# Fitting an antibody Fv to a HigA antitoxin

A binder for this site on a HigA family addiction module antitoxin from Erwiniaceae had to cover greasy side chains while accommodating the charges around them. Its helices presented aromatic and aliphatic groups among glutamates and arginines, and a neighboring loop added more positive charge. Nothing was tested at the bench: all structures and effects on binding were a model's predictions.

Target sequence: MNYPRKSPHPGRYIAEEMPELQLDKVTLAERLGISVDQLDSLINGCSDVTPTLAVKLAETIGSTPEMWMRLQQSYTASHS

Starting Fv: VH: EVQLVESGGGLVQPGGSLRLSCAASGFTLSEYDMHWVRQAPGKGLEWVASISADGDSTSYADSVKGRFTISADTSKNTAYLQMNSLRAEDTAVYYCARFDEDSLDYWGQGTLVTVSS VL: DIQMTQSPSSLSASVGDRVTITCRASQSIFRELAWYQQKPGKAPKLLIYSASSLQSGVPSRFSGSRSGTDFTLTISSLQPEDFATYYCQQNLDLPYTFGQGTKVEIK

A model of the two together, with the target as the first chain:
């Protein structure tokens, strides 16, 4: 049995950036092309960043699609 | 109380090898990513290597890839840095530190490695 | 790799001065930046994590802020024990690179 240190879910960075970008959940969900419930699921660590969503996150929040996918991969590896 | 104690530094000739140890106490090593950071005399901090808490993922600075290996022995609560093919530019104080998902929150006091003929 | 450009490389200041040190990231790192203090012969000590969060036990004269990819460490009123070298480090993506450091000296 292992006690791995857990990489943060990408949703942490989404939640942290919303105040900096002055975006509420409704506006951000619209920009990402997802529902508010889907955005809540991401922020709460309950769903994955997909390659399609990574492109939208990069366009909307910043960074690159590749970075968003690396953040997801790190989370998934530390929680398996 | 969290403590990290490095050991295994010393004087070594170019091309030689050393193994550094980082003995952890006050926390369980397998719950944190562990990192090695070095500092050449009079210079800044340089990140060297990391190992994930579960031991499955390692990463290295380009300057040490293929020569250094980070590992952990959870039964001894100790991390290691195996350094092979040492060069003069590897001369530095080597620190181990734990990563708490936000930062390197605790550091050891360092161990000096001198690579000289 | 994400590069961290820290400035100035050194500065001289008097006790009581307001000191400002900056780091710029070569790409977005969100708020994933830490500040460390190092005194001669000692290990680095964490001051600030997540750009602006003060580590437990660190005096409140230390503060961090962010504007885009520009990050600032501020010491509001410099004390004798604050003469040290300060480093920023990004911790978004490996390798977790450091700035080159800022030495804060007397006078």
């Amino acid at each position: 049995m292992n006690y791995p240190r857990k990489s943060p879910h990408p949703g942490r960075y989404i939640a942290e950036e919303m105040p900096e970008l002055q975006l509420d959940k409704v506006t951000l969900a619209e920009r990402l092309g997802i529902s508010v419930d889907q955005l809540d699921s991401l922020i709460n660590g309950c769903s994955d960043v997909t390659p399609t969503l990574a492109v939208k996150l990069a366009e909307t929040i910043g960074s690159t699609p590749e970075m968003w996918m690396r953040l997801q991969q790190s989370y998934t590896a530390s929680h398996s | 109380e969290v403590q990290l104690v490095e050991s295994g530094g010393g004087l070594v000739q170019p091309g030689g090898s050393l193994r550094l140890s980082c003995a952890a106490s006050g926390f369980t090593l397998s719950e944190y990513d562990m990192h090695w950071v070095r500092q050449a005399p009079g210079k800044g901090l340089e990140w060297v290597a990391s190992i994930s808490a579960d031991g499955d993922s390692t990463s290295y600075a380009d300057s040490v890839k293929g020569r250094f290996t980070i590992s952990a022995d959870t039964s001894k609560n100790t991390a290691y840095l195996q350094m092979n093919s040492l060069r003069a530019e590897d001369t530095a104080v080597y620190y181990c530190a734990r990563f708490d998902e936000d930062s390197l929150d605790y550091w050891g006091q360092g161990t000096l490695v001198t690579v000289s003929s | 790799d994400i590069q961290m450009t820290q400035s100035p490389s050194s500065l001289s200041a008097s006790v009581g001065d307001r000191v400002t040190i900056t780091c710029r990231a070569s790409q977005s790192i969100f708020r994933e930046l830490a500040w460390y203090q190092q005194k001669p012969g000692k290990a680095p000590k964490l001051l600030i994590y997540s750009a602006s969060s003060l580590q437990s036990g660190v005096p409140s004269r230390f503060s961090g802020s962010r504007s885009g990819t520009d990050f600032t460490l501020t010491i509001s009123s410099l004390q004798p024990e604050d003469f040290a070298t300060y480093y920023c480090q990004q911790n978004l993506d490996l390798p977790y690179t450091f700035g080159q450091g800022t030495k804060v000296e007397i006078k």

Numbering runs sequentially along each chain, with no antibody scheme applied. Antibody residues are labelled VH or VL, and unlabelled residues belong to the target.

At the start, VL F30 and VL L92 both lay against Y13, the former also reaching W68 and the latter M67 and L71. VL E32 and VH D102 formed salt bridges with R12, VL R66 with E17, and VL D93 with R70. The VH loops met the target's N-terminal segment. Each mutant was built on the best design so far, the incumbent, and compared with it.

## VL: R to K at position 31

R to K at position 31, in CDR-L1, was predicted to be tolerated, and the incumbent stayed. The arginine had only grazed E16 and E17, whereas the lysine rested against E20. Both offered a flexible, positive side chain to an acidic stretch of helix, which may explain the tie.

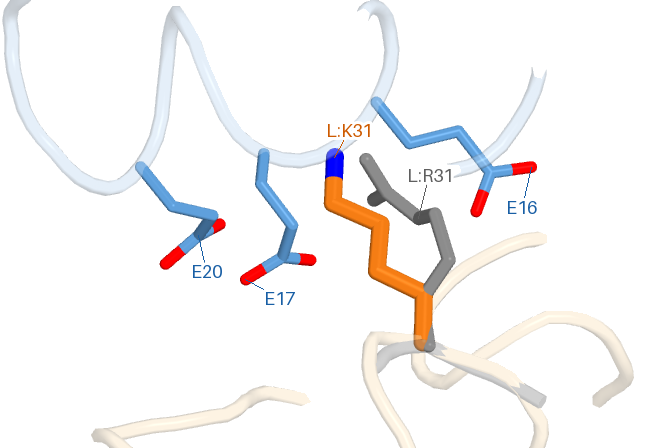
R to K at VL position 31 near E16, E17 and E20, with the old side chain gray, the new one orange and target residues blue. Each close-up shows one of several predicted models, with close polar atoms joined by dashes; the text goes by what most predictions agree on, which may be fewer bonds.

## VH: S to G at position 103

S to G at position 103, in CDR-H3, ranked higher and became the incumbent. Neither residue made steady contact with the target, so contacts did not explain the gain. Glycine permits backbone angles that serine disfavors and may have eased the loop's conformation.

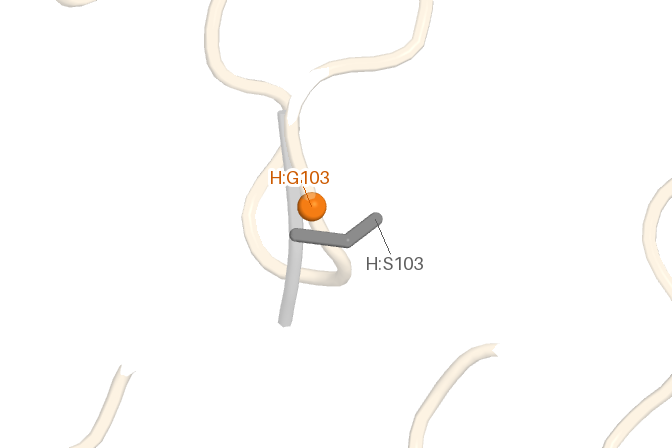
S to G at VH position 103, with no target residue close enough to draw.

## VL: L to F at position 92

L to F at position 92, in CDR-L3, was computed to be strongly unfavorable. Phenylalanine touched Y13, M67 and L71, just as leucine had, but the pose shifted and VH E101 lost its contact with R5. The larger, rigid ring probably fitted this hydrophobic patch less well.

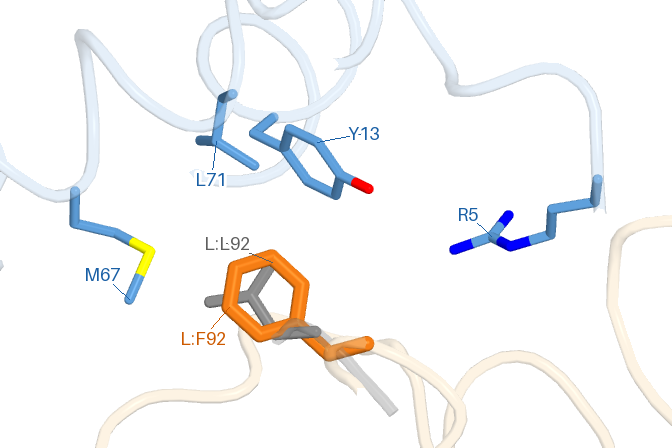
L to F at VL position 92, with R5, Y13, M67 and L71.

## VL: F to L at position 30

F to L at position 30, in CDR-L1, was inferior by the score. Leucine kept Y13, E17 and W68 but no longer reached S63. R12 exchanged its salt bridge with VL E32 for one with VH D102, and VL L92 lost L71. A branched side chain seemed a poor substitute for a flat ring among the target's aromatics.

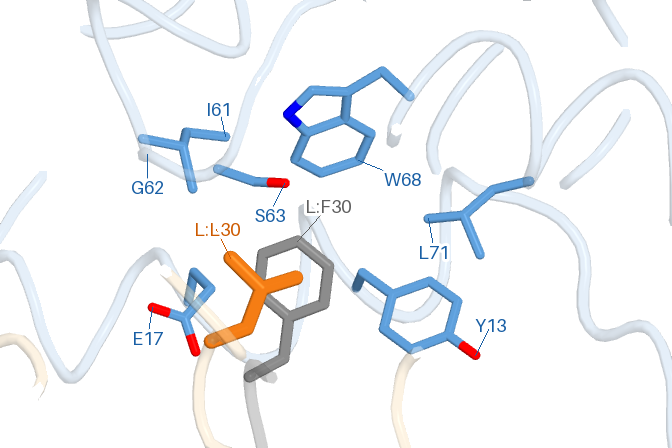
F to L at VL position 30, with surroundings including Y13, E17, S63 and W68.

## VL: R to N at position 31

R to N at position 31 left the antibody less likely to bind, by the model. The short, neutral amide barely reached E16, and VL L92 lost L71, although VL E32 was no longer close to the like charge of E16. Since lysine had been tolerated, length or positive charge probably mattered here.

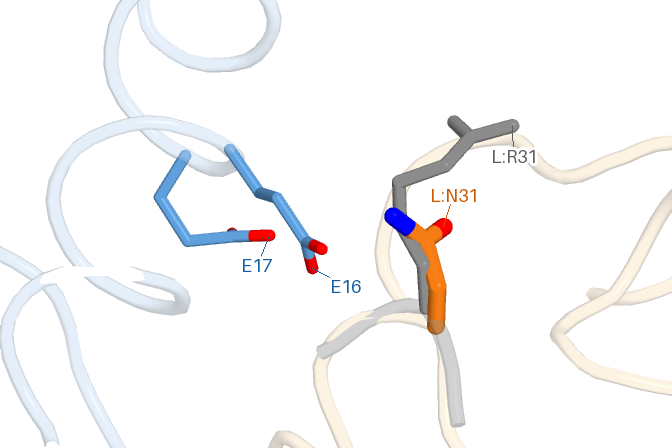
R to N at VL position 31, beside E16 and E17.

## VL: F to Y at position 30

F to Y at position 30 was predicted to be severely damaging. Phenylalanine had nestled among Y13, E17, S63 and W68, but the tyrosine mutant could not be placed with confidence, so its contacts were unknown. The added hydroxyl may have lacked room or a hydrogen-bonding partner.

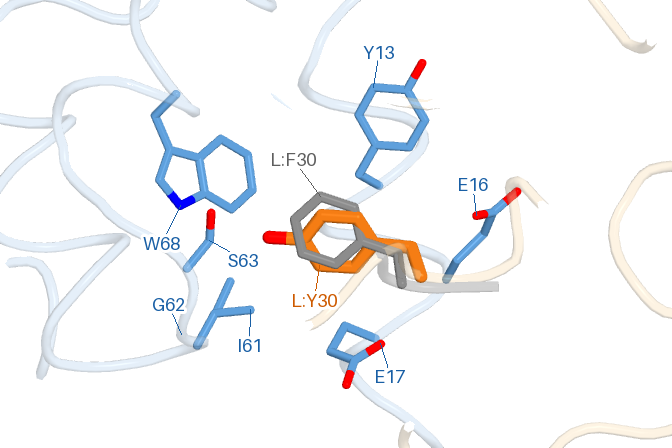
F to Y at VL position 30, with target residues including Y13, E17, S63 and W68.

## VH: F to R at position 99

F to R at position 99, in CDR-H3, ranked level with the incumbent and was not kept. Arginine lay against R5 as phenylalanine had, now bringing like charges together. Meanwhile, VH Y32 gained contact with P4 and a hydrogen bond to the backbone of N2, perhaps offsetting the repulsion.

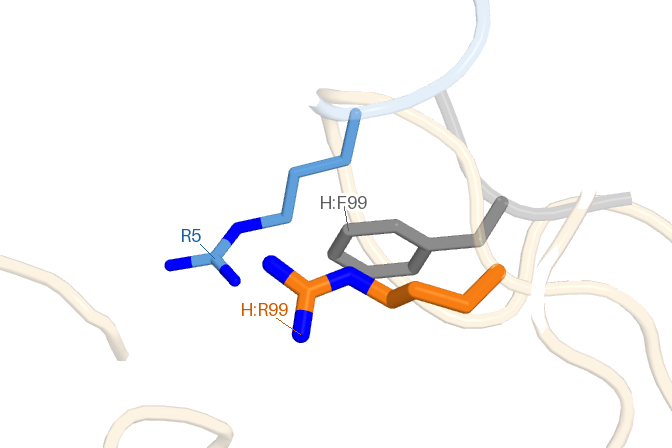
F to R at VH position 99, next to R5.

## VH: E to D at position 101; VL: F to M at position 30

E to D at VH position 101, in CDR-H3, together with F to M at VL position 30, ranked lower. The shorter acid traded contact with R5 for a hydrogen bond to the backbone of S7. Methionine, like leucine, kept Y13, E17 and W68 but lost S63. The pose shifted, VL E32 lost its salt bridge to R12, and VL R31 approached that arginine's like charge. Neither mutation could be blamed individually.

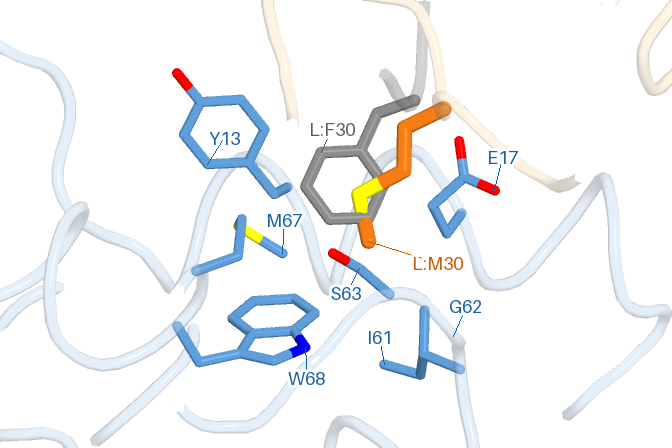
F to M at VL position 30, with target residues including Y13, E17, S63 and W68.

## VH: D to P at position 54

D to P at position 54, in CDR-H2, was computed to be neutral, leaving the incumbent in place. Neither residue held a steady target contact. Elsewhere, the VL G68 backbone gained a hydrogen bond to E20, while VL S28 lost S63 and VL L92 lost L71.

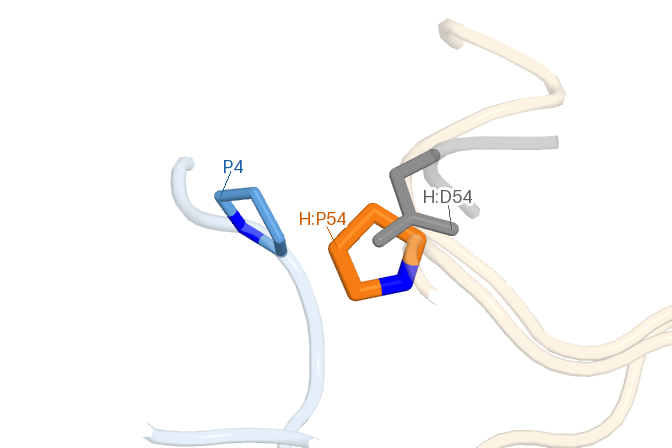
D to P at VH position 54, near P4.

## VL: S to Y at position 28

S to Y at position 28, in CDR-L1, was predicted to be advantageous and was carried forward. Serine had touched only S63. Tyrosine spread across E17, I61, G62 and S63 and hydrogen-bonded to E17. VL R31 also gained a salt bridge with E16, though VL L92 lost L71. The ring apparently covered unused surface while its hydroxyl found a polar partner.

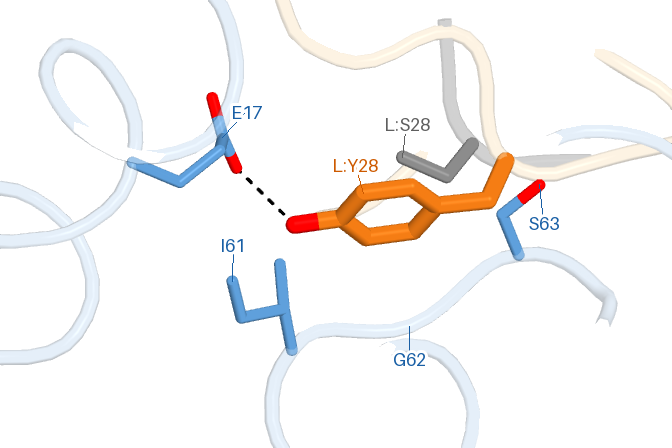
S to Y at VL position 28, with E17, I61, G62 and S63.

## VH: E to R at position 31 and F to I at position 99

E to R at position 31, in CDR-H1, combined with F to I at position 99, left the ranking about the same and was set aside. The glutamate had only brushed N2 through R5, and arginine brushed Y3 and P4. Isoleucine gave up the phenylalanine's faint contact with R5. Such marginal contacts probably contributed little.

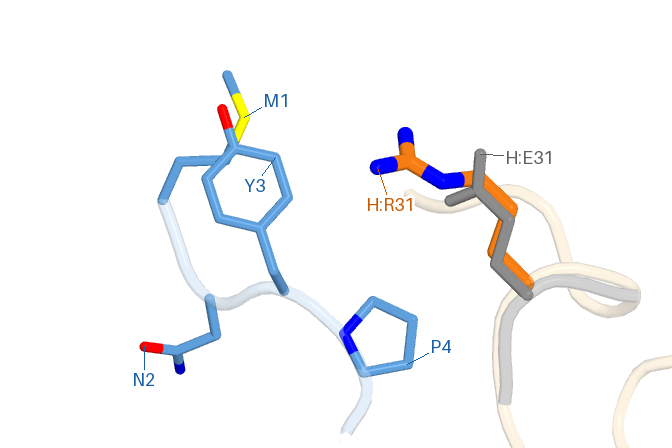
E to R at VH position 31, near M1, N2, Y3 and P4.

## VL: D to Y at position 93

D to Y at position 93, in CDR-L3, was computed to be unfavorable. Tyrosine still lay against M67 and R70, but a hydrogen bond replaced the salt bridge to R70. VL R31 also lost its bridge to E16. Renewed contacts of VH D102 with R12 and VL L92 with L71 did not compensate, suggesting that R70 was better served by an acid.

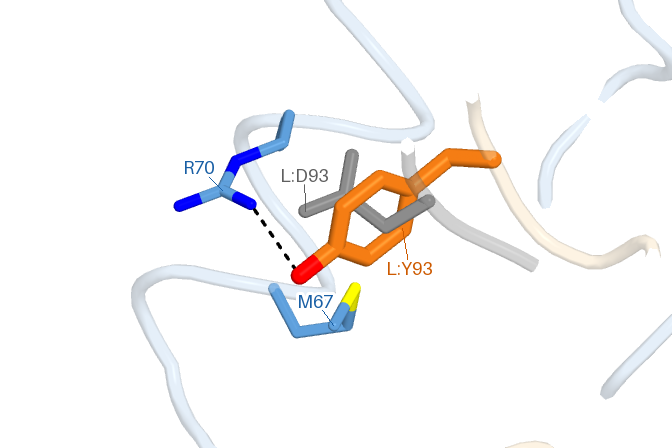
D to Y at VL position 93, with M67 and R70.

## VH: D to W at position 33; VL: L to S at position 94

D to W at VH position 33, in CDR-H1, with L to S at VL position 94, in CDR-L3, was superior by the score, and both entered the incumbent. The aspartate had formed a salt bridge with R5, whereas tryptophan lay against that residue and hydrogen-bonded to its backbone. VL position 94 made no steady contact before or after. An indole can suit an arginine's long side chain, but neither mutation was tested alone, so the gain belonged to the pair.

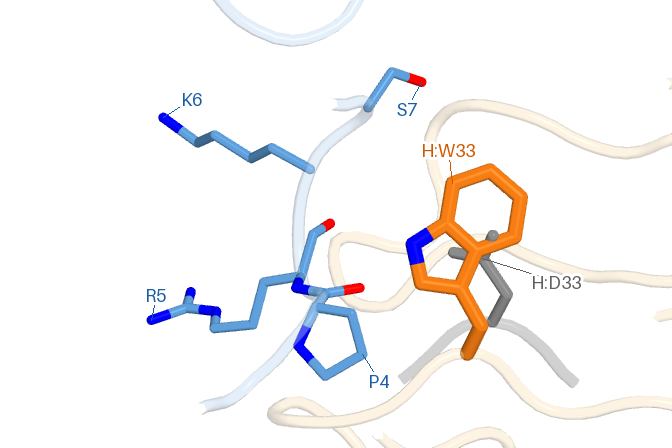
D to W at VH position 33, with P4, R5, K6 and S7.

## VL: L to F at position 92, on the updated incumbent

L to F at position 92 made this antibody far less likely to bind, by the model. Phenylalanine added L71 to leucine's contacts with Y13 and M67, but VH W33 lost its hold on R5 and VL D93 lost M67. The extra local contact apparently came at the expense of fit elsewhere.

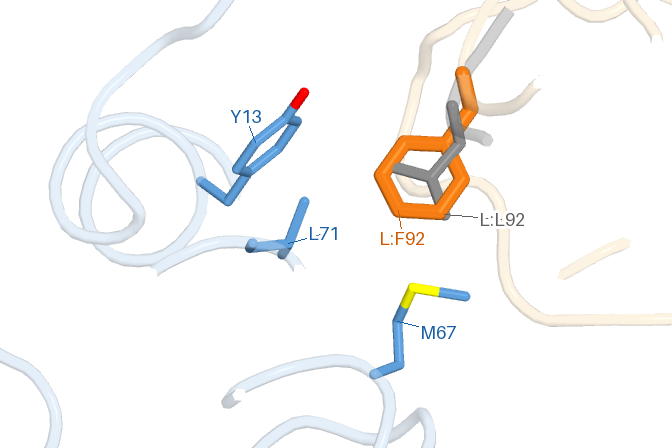
L to F at VL position 92, with Y13, M67 and L71.

## VL: S to N at position 53 and L to F at position 92

S to N at position 53, in CDR-L2, paired with L to F at position 92, ranked lower. Neither residue at VL position 53 steadily touched the target. Phenylalanine again added L71, while VL R31 lost its salt bridge to E16. The earlier single mutants pointed to the ring as the likely cause.

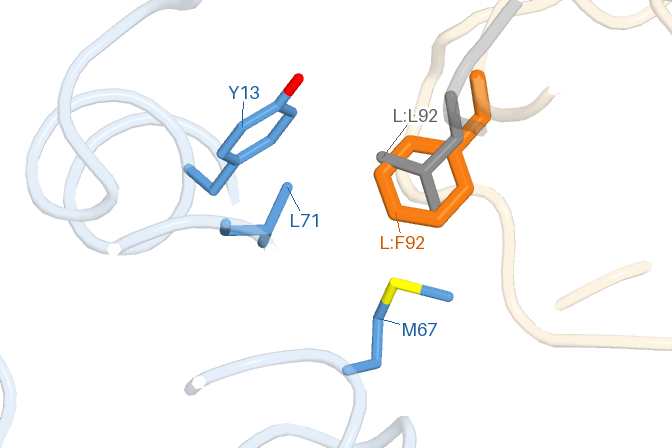
L to F at VL position 92, beside Y13, M67 and L71.

## The resulting antibody

The best design combined S to G at VH position 103, S to Y at VL position 28, D to W at VH position 33 and L to S at VL position 94. It ranked far higher than the start, with a confidently predicted interface.

Final Fv: VH: EVQLVESGGGLVQPGGSLRLSCAASGFTLSEYWMHWVRQAPGKGLEWVASISADGDSTSYADSVKGRFTISADTSKNTAYLQMNSLRAEDTAVYYCARFDEDGLDYWGQGTLVTVSS VL: DIQMTQSPSSLSASVGDRVTITCRASQYIFRELAWYQQKPGKAPKLLIYSASSLQSGVPSRFSGSRSGTDFTLTISSLQPEDFATYYCQQNLDSPYTFGQGTKVEIK

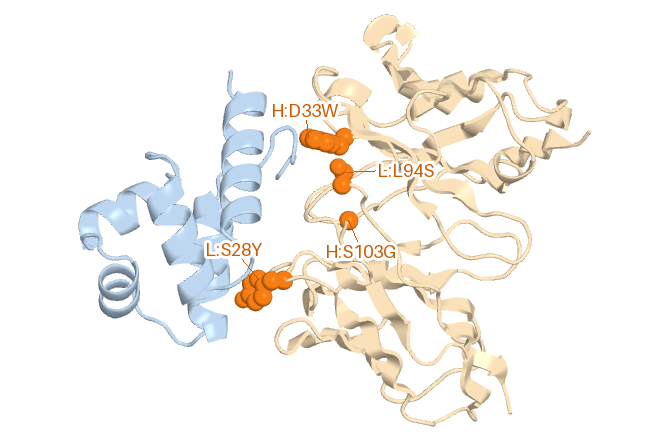
The final complex, with the target pale blue, the antibody pale orange and side chains that differ from the start as orange spheres.

## What the predictions favored

The predictions favored a closely fitted hydrophobic center: phenylalanine at VL position 30 against Y13 and W68, and leucine at VL position 92 against Y13 and M67. Beside it, tyrosine at VL position 28 supplied both a ring and a hydrogen bond to E17.

Around that center they favored complementary charges, with an acid at VL position 93 for R70 and a long, basic residue at VL position 31 near the glutamates. The salt bridges from VL E32 to R12 and VL R66 to E17 were present in the final design, but those positions were never varied. In VH, glycine was preferred at position 103, and tryptophan at position 33 engaged R5, supported only in combination with VL S94.

The choices to avoid, by the model, were a hydroxyl or an aliphatic replacement at VL position 30, phenylalanine at VL position 92, and the neutral substitutes tried at VL positions 31 and 93.